# An antibody Fv against a Vibrionaceae metal-binding protein

Our target was a metal-binding protein from Vibrionaceae: MSASIHVHEILNHLKQQPMSEQALAHWVESQWGTEACFHTCSRQALSFSEVLTFLRRRKKIIEEMGTLSVNEARVCNH

Here is the starting Fv, its heavy chain (HC) and light chain (LC) each numbered sequentially: VH: EVQLVESGGGLVQPGGSLRLSCAASGYTFTNGITHWVRQAPGKGLEWVGYNRALVNDQNYNEKFKGRFTISSDKSKNTAYLQMNSLRAEDTAVYYCSRPKSILGAYYWGQGTLVTVSS VL: DIQMTQSPSSLSASVGDRVTITCRASQAIDKYLAWYQQKPGKAPKLLIYSASRLDTGVPSRFSGSGSGTDFTLTISSLQPEDFATYYCQEASFSSLTFGQGTKVEIK

Modelled complex:
């Protein structure tokens, strides 16, 4: 099992199923546990909250009525 | 039931060293992240640092300036706090803490008392 | 680099009172804030995480609110077992930064 998860895993899951942050957190925990650690192409060792902050800052995800979804115009492929 | 148990505290002279342990039971850790937090008598909670054993990711409160090192042994579900060059102001109860939820909930141990005194 | 400032540093209240404690972060932390209760000689006990979510087994008289920089813990009707020190703690980064604490004492 990988020690670090690429943030694309988060984006791919939200692309298939928009959901609340809490639901996303539960899914992440079911896949990789409560100690999950993330990376991007340019950043390493991100926590879940840091990943969401990164994705929001880059406008790769949006939140409407408590539901997170992917901003398809700004998603990095692969 | 998840439990964290600290041990290794005690009386030590200034300039001495101690290694504290944080043994975990009731779940399997994947990345081995452990935080250490201390509380001096009558004072508030003060973060010491964290280390993730399986990724090169660690950070420490600048106040301690390399005197303290956090490590872990995944095979024993145990984390350690190595404290060197101890001073009287390092007298505190030391707690370990590990993630309970990726949303920011944590498990805590009961603490272990370190007393630095001549 | 985040500072967490609690207000007040202490307060006196009677059983049955509504108690409000505030916490301000020096920079925005979204909703990634926790509240802890601590009694003398005991480890901190988590009450609330993600600003408003109660930990398992925490009584419903505790509630939390806020986002960004300003957060509030409310105890709707103070009980004898609630006299303790309360800490806020940011969880937006991998570090654990605590407020200085608020001591709630019996009037």
């Amino acid at each position: 099992m990988s020690a670090s998860i690429h943030v694309h895993e988060i984006l791919n899951h939200l692309k298939q199923q928009p959901m609340s942050e809490q639901a996303l957190a539960h899914w992440v925990e079911s896949q990789w546990g409560t100690e999950a650690c993330f990376h991007t192409c340019s950043r390493q060792a991100l926590s879940f909250s840091e990943v969401l902050t990164f994705l929001r800052r880059r406008k790769k995800i949006i939140e409407e009525m408590g539901t997170l979804s992917v901003n398809e115009a700004r998603v990095c492929n692969h | 039931e998840v439990q964290l148990v600290e041990s290794g505290g005690g009386l030590v002279q200034p300039g001495g060293s101690l290694r504290l342990s944080c043994a975990a039971s009731g779940y399997t850790f994947t990345n081995g992240i452990t935080h250490w937090v201390r509380q001096a008598p009558g004072k508030g909670l003060e973060w010491v640092g964290y280390n993730r054993a399986l990724v090169n990711d660690q950070n420490y409160n600048e106040k301690f300036k390399g005197r303290f090192t956090i490590s872990s042994d995944k095979s024993k579900n145990t984390a350690y706090l190595q404290m060197n060059s101890l001073r009287a102001e390092d007298t505190a109860v030391y707690y370990c803490s590990r993630p309970k939820s990726i949303l920011g909930a944590y498990y805590w141990g009961q603490g272990t008392l370190v007393t630095v005194s001549s | 680099d985040i500072q967490m400032t609690q207000s007040p540093s202490s307060l006196s209240a009677s059983v049955g009172d509504r108690v409000t404690i505030t916490c301000r972060a020096s920079q925005a932390i979204d909703k990634y804030l926790a509240w802890y209760q601590q009694k003398p000689g005991k480890a901190p006990k988590l009450l609330i995480y993600s600003a408003s979510r109660l930990d398992t087994g925490v009584p419903s008289r505790f509630s939390g609110s806020g986002s960004g920089t300003d957060f509030t813990l409310t105890i709707s009707s103070l009980q004898p077992e609630d006299f303790a020190t309360y800490y806020c703690q940011e969880a937006s980064f991998s570090s654990l930064t605590f407020g200085q604490g608020t001591k709630v004492e019996i009037k």

Every structure and every verdict on binding here came from computation, not experiment.

## CDR-H3 and the surrounding loops

We began with HC D57Q+I102Y. HC D57 rested against target A45, while HC I102 nestled among target A25, V28, E29 and F48, its backbone hydrogen-bonded to E29. The pair was predicted to impair binding severely, so the start remained our working design. No reliable pose emerged, but tyrosine may have been too bulky for that hollow.

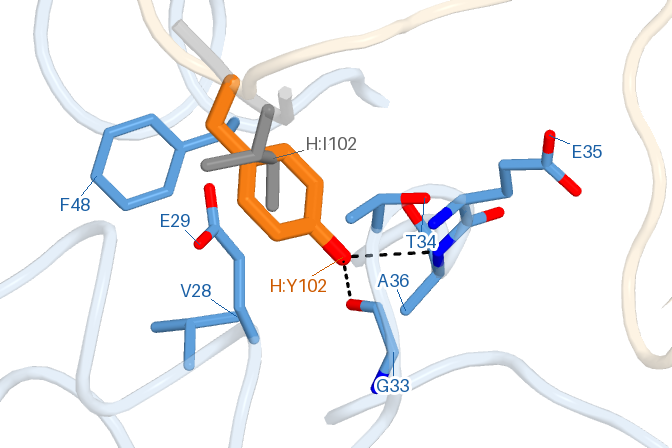
HC I102Y near target V28, E29 and F48, with the old side chain gray, the new one orange and the target's residues blue. The close-ups each come from a single predicted structure, whose polar contacts are dashed; the text goes by what most predictions agree on, which may be fewer bonds.

Next came LC R53K+A91L. LC R53 lay against target Q22 and hydrogen-bonded to it, and LC A91 grazed target S49. This candidate was inferior by the score and was dropped. LC L91 made a backbone hydrogen bond to target S49, but the lysine hardly reached target Q22. Perhaps keeping the charge was no substitute for arginine's longer reach and flat, hydrogen-bonding tip.

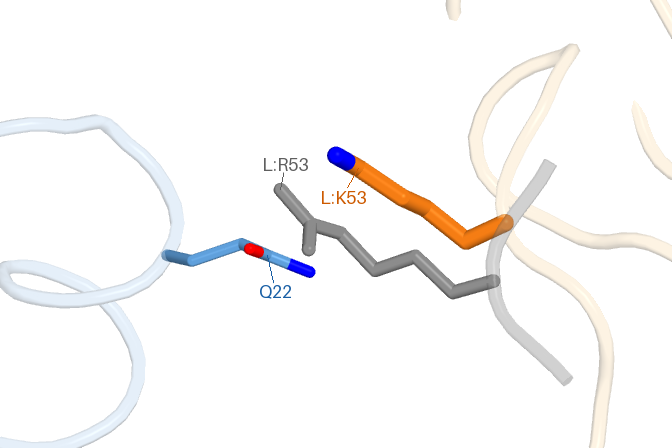
LC R53K beside target Q22.

In HC T30S+L103Y, the original threonine bonded through its backbone to target E35, and the leucine leaned on target E21, A25 and F48. These changes were expected to reduce affinity and were not kept. The model could not place the complex with confidence, so crowding by the tyrosine ring is only a guess.

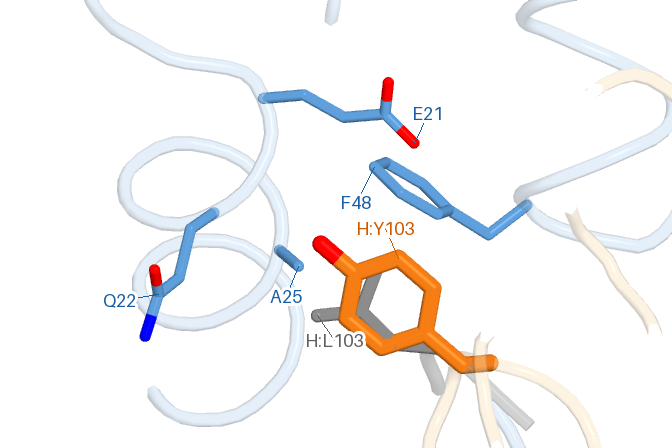
HC L103Y with target E21, Q22, A25 and F48.

Then we had HC D57N+I102P with LC S92F. HC D57 touched target A45, HC I102 had its backbone bond to target E29, and LC S92 brushed target S49 and E50. By the score, this was far inferior to the working design, and its pose was uncertain. Proline has no backbone NH to donate, which may have cost the bond to target E29, though the other changes could share the blame.

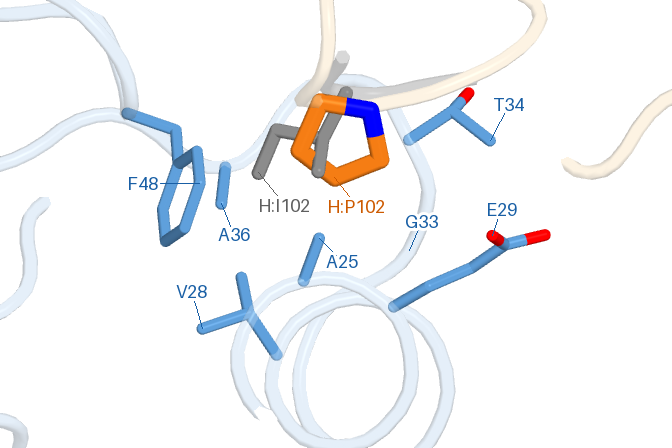
HC I102P among target A25, V28, E29 and F48.

## The target's E35 loop and nearby helices

HC I33V+P99S brought us to a target loop. Both original residues pressed against target E35, and the proline also met target T34 through packing and a backbone hydrogen bond. The combination was predicted to impair binding and was set aside. HC V33 kept its contact and added a backbone bond to target E35, while HC S99 bonded to the backbone of target T34 without the proline's packing. HC R52 and V55 also lost their packing against target C37 and A3, respectively. The rigid proline may have helped seat this whole region.

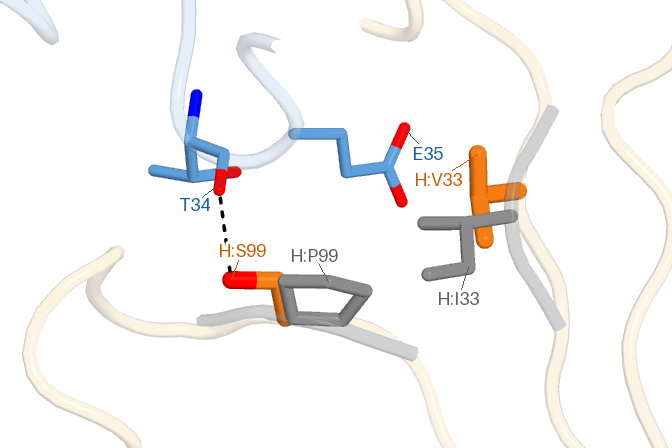
HC I33V+P99S beside target T34 and E35.

What about HC F29L+N31T? HC F29 only skimmed target E35, but HC N31 hydrogen-bonded with that glutamate, using backbone atoms on both sides. The candidate proved inferior by the score, leaving the working design as it was. With no dependable pose, we can only suspect that a branched threonine fitted those bonds less well than asparagine.

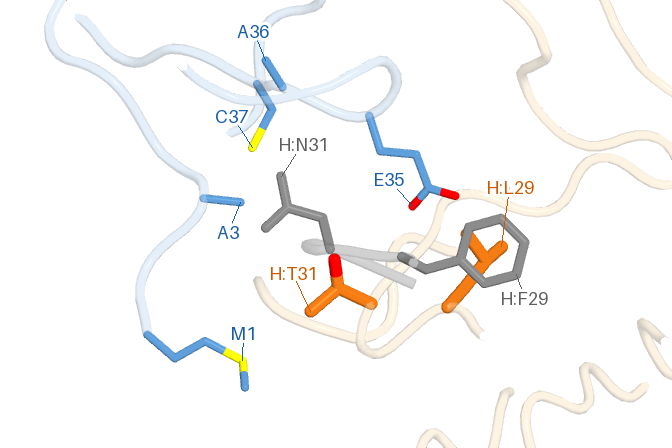
HC F29L+N31T near target A3, E35 and C37.

HC L103I arrived with LC Y32W. The leucine contacted target E21, A25 and F48, and the tyrosine hydrogen-bonded to target E21 and R56 while lying against E21 and S49. Together they were expected to reduce affinity, and neither was retained. The tryptophan bonded instead to target T53 and the S49 backbone, and touched target S49 and L52. Both positions let go of target E21, and HC T30 and P99 lost backbone bonds to the target loop. The new contacts apparently did not repay those losses.

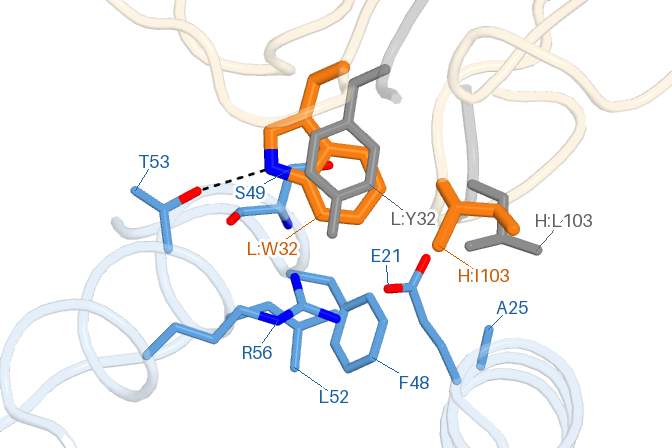
LC Y32W and HC L103I with target E21, F48, S49, T53 and R56.

HC F29L+R52L paired the phenylalanine at the fringe of target E35 with an arginine that bonded to the E35 backbone and lay against target C37. The predicted impairment of binding was large, and the pair was discarded. No trustworthy structure resulted, although leucine's side chain could not have supplied arginine's hydrogen bond.

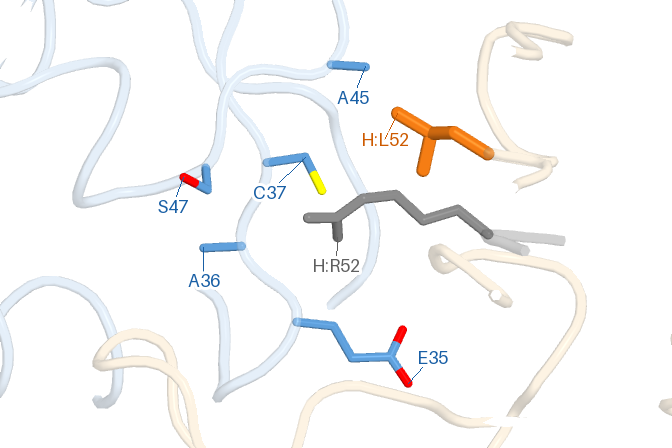
HC R52L near target E35, C37 and A45.

With HC T30I+L103G, we revisited the threonine's backbone bond to target E35 and the leucine's seat on target E21, A25 and F48. This candidate was far inferior by the score and went no further. Its pose was unresolved, but glycine would remove the nonpolar side chain and might loosen CDR-H3.

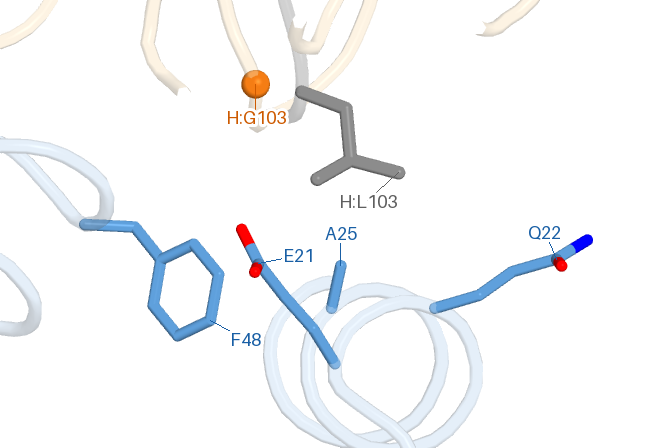
HC L103G facing target E21, Q22, A25 and F48.

HC R52M came with LC F93K. The arginine met target C37 and the E35 backbone, while the phenylalanine just reached target E50. The changes were expected to reduce affinity sharply, so we stayed with the starting sequence. The model settled on no convincing arrangement. Methionine is long and flexible, but it lacks the charged, hydrogen-bonding end that may have mattered here.

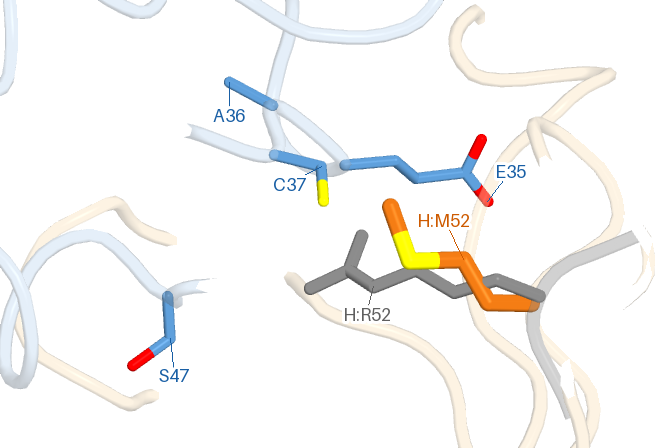
HC R52M, laid onto the earlier design's pose, near target E35, A36, C37 and S47.

## The light chain and the target's helices

Now consider HC I102V with LC D55E+S92L. The isoleucine sat among target A25, V28, E29 and F48, LC D55 had no stable contact, and LC S92 lightly touched target S49 and E50. This combination was predicted to improve binding and became the working design.

HC V102 kept the backbone bond to target E29 and most of the packing, exchanging target V28 for T34. LC E55 still had no steady partner. LC L92 settled against target S49, E50 and T53 and made a backbone bond to S49. Plausibly, leucine filled unused space while valine preserved the fit, but the changes were not tested separately.

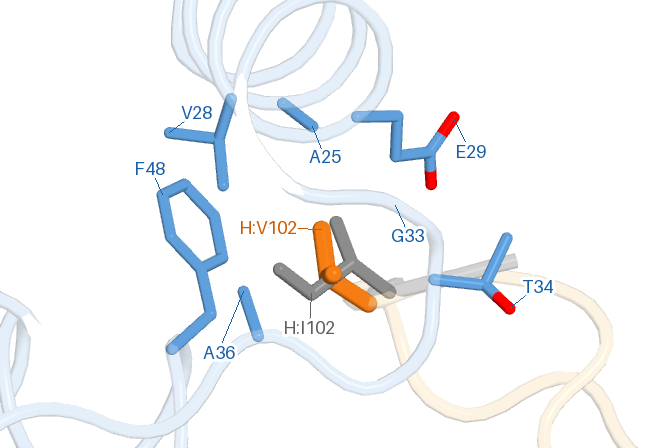
HC I102V among target A25, V28, E29, T34 and F48.

On that background came LC D30N+K31S. The aspartate formed a salt bridge with target R56. The lysine formed one with target E21, but also sat near the positive charge of target R56. The candidate was superior by the score, and both changes were carried forward.

LC N30 now hydrogen-bonded to target E21, LC S31 made no lasting contact, and LC S94 gained a backbone bond to target E50, although HC P99 and L103 lost some packing. Exposed salt bridges often contribute little because water competes for the charges, so relieving the repulsion may have outweighed their loss.

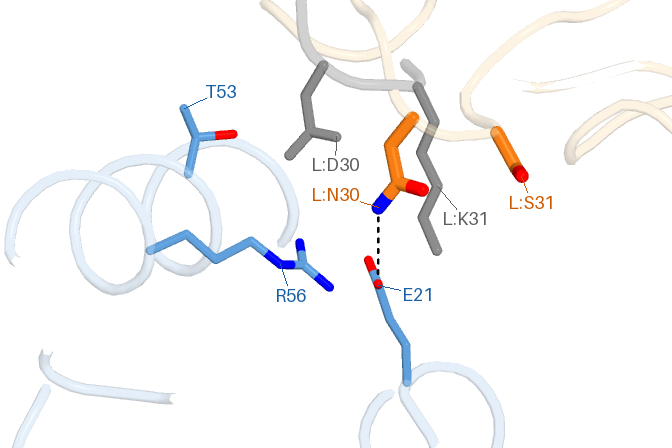
LC D30N+K31S with target E21, T53 and R56.

HC L54G was then combined with LC R53T+L92S. HC L54 grazed target A3, LC R53 held target Q22, and LC L92 lay against target S49 with a backbone bond to it. These changes were expected to reduce affinity greatly and were dropped. LC T53 still bonded to target Q22, and LC N30 gained a bond to target T53. But HC G54 had no steady contact and LC S92 merely skimmed target E50, suggesting that the smaller side chains gave up too much packing.

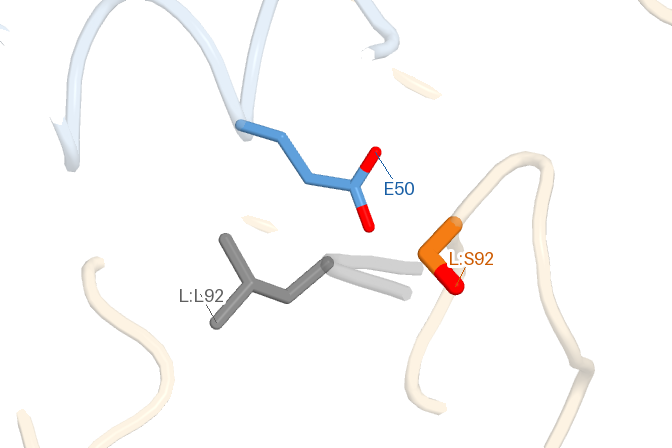
LC L92S near target E50, with the old binder laid onto the new pose.

## Around target C37 and E21

In HC R52I with LC F93V, the arginine started against target C37 and the phenylalanine at the edge of target E50 and R57. The result was far inferior by the score, and the working design stood. No reliable contacts were available to explain it, though once again a nonpolar residue had replaced HC R52.

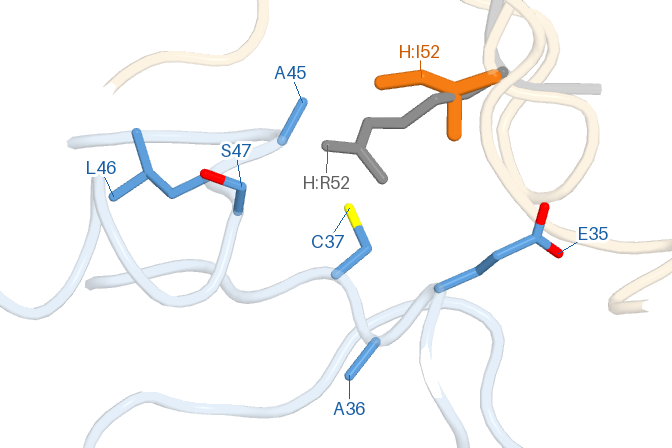
HC R52I, overlaid on the earlier design's pose, near target E35, C37 and A45.

HC R52N+L54F came together with LC Y32G. HC R52 touched target C37, HC L54 brushed target A3, and LC Y32 bonded to target E21 while covering E21 and S49. The trio was predicted to impair binding badly and was rejected. Its pose was doubtful, but shortening the arginine and removing the tyrosine ring could each have left a gap.

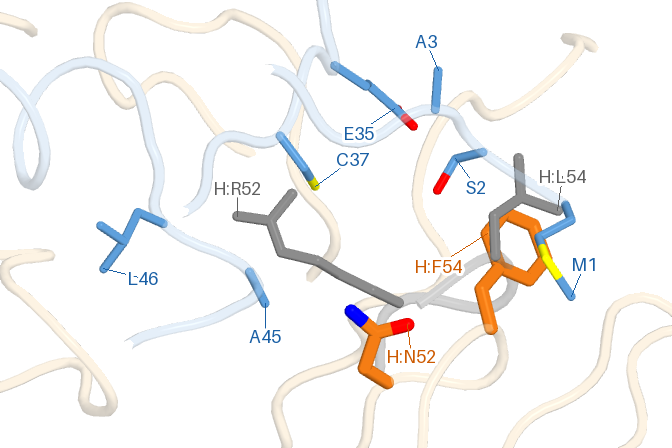
HC R52N+L54F near target A3, E35, C37 and A45.

HC F29L appeared again, this time with LC Y32L. The phenylalanine was still marginal to target E35, and the tyrosine still engaged target E21 and S49. A large reduction in affinity was expected, so neither change stayed. No secure pose was found. Like tryptophan and glycine before it, leucine lacked tyrosine's hydroxyl, a possible common thread.

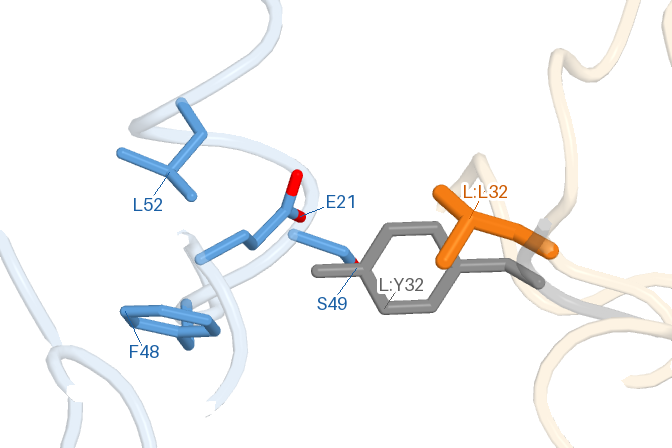
LC Y32L, placed on the earlier design's pose, with target E21, F48, S49 and L52.

## CDR-H1, CDR-L3 and their surroundings

HC T34S with LC L96W altered residues that had no steady contact with the target. The pair was expected to enhance affinity and joined the working design. Neither new residue made steady contact either. Elsewhere, HC Y27 gained packing and a hydrogen bond with target E35, and HC R52 traded its contact with target C37 for a bond to the target A45 backbone. Direct contacts at the changed sites did not explain the result, but the loops may have been repositioned from behind.

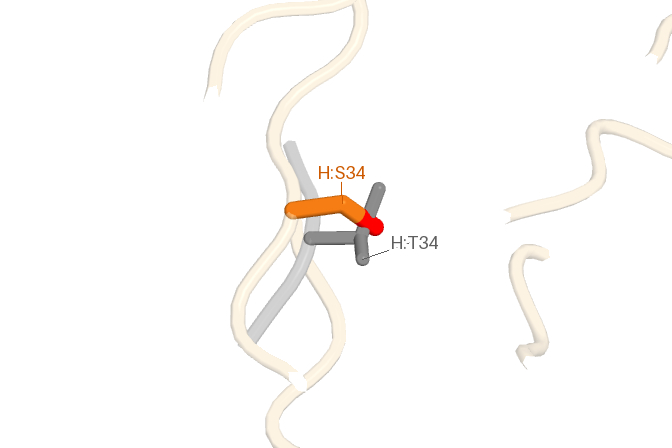
HC T34S, with no target residue close enough to be drawn.

Then LC R53T+L92S returned, with HC L54 left alone. The arginine bonded to and lay against target Q22, and the leucine touched target S49 and T53, with a backbone bond to S49. This candidate was inferior by the score and was not adopted. LC T53 scarcely met target Q22, and LC S92 had no stable contact. HC R52 and LC F93 gained some packing, but LC Y32 lost its packing against target E21 and its bond to target R56, and LC A91 lost a backbone bond to target S49. The larger side chains probably helped keep their neighbours in place.

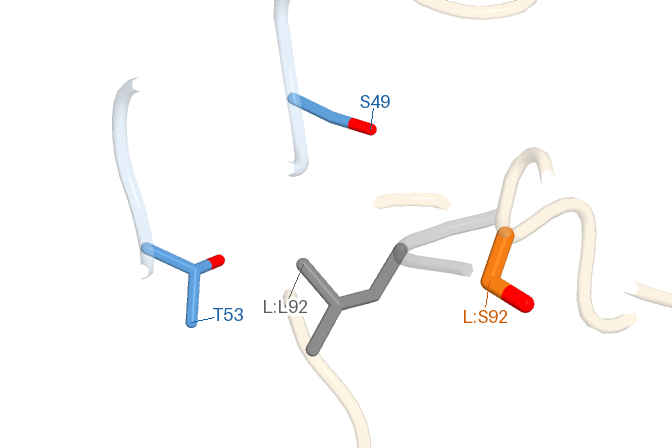
LC L92S beside target S49 and T53.

## The interface as a whole

The best design carried HC T34S+I102V and LC D30N+K31S+D55E+S92L+L96W. It was far superior to the start by the score, and its interface was predicted with confidence.

Here is its sequence: VH: EVQLVESGGGLVQPGGSLRLSCAASGYTFTNGISHWVRQAPGKGLEWVGYNRALVNDQNYNEKFKGRFTISSDKSKNTAYLQMNSLRAEDTAVYYCSRPKSVLGAYYWGQGTLVTVSS VL: DIQMTQSPSSLSASVGDRVTITCRASQAINSYLAWYQQKPGKAPKLLIYSASRLETGVPSRFSGSGSGTDFTLTISSLQPEDFATYYCQEALFSSWTFGQGTKVEIK

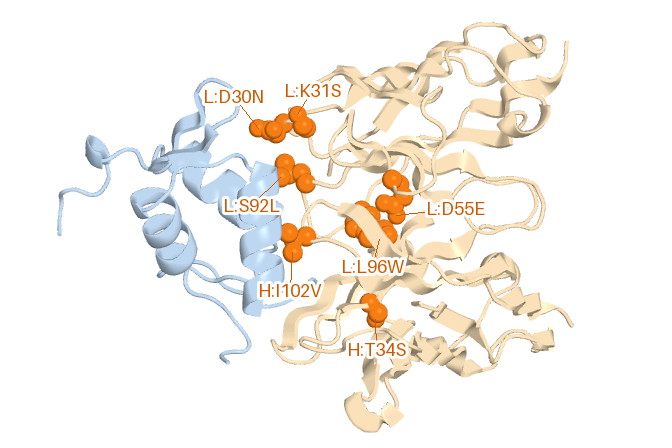
The whole final complex, with the target pale blue, the binder pale orange and the side chains that differ from the start as orange spheres.

So what did this target want? The predictions favored surrounding target E35 with hydrogen bonds from HC Y27 and HC T30 through I33, many from the backbone, along with a salt bridge from HC R98 and packing from HC P99. Against target A25 and F48 they favored modest aliphatic side chains, valine at HC 102 and leucine at HC 103, with HC S101 and the V102 backbone bonding to target E29.

On the light chain, they favored tyrosine at LC 32 to span target E21 and R56, arginine at LC 53 for target Q22, leucine at LC 92 against target S49 and T53, and neutral polar residues at LC 30 and 31.

They disfavored candidates that replaced HC R52 or LC Y32, put tyrosine or proline at HC 102, put tyrosine or glycine at HC 103, or shrank LC L92 back to serine. Because every candidate combined changes, each preference at a single position remains an inference.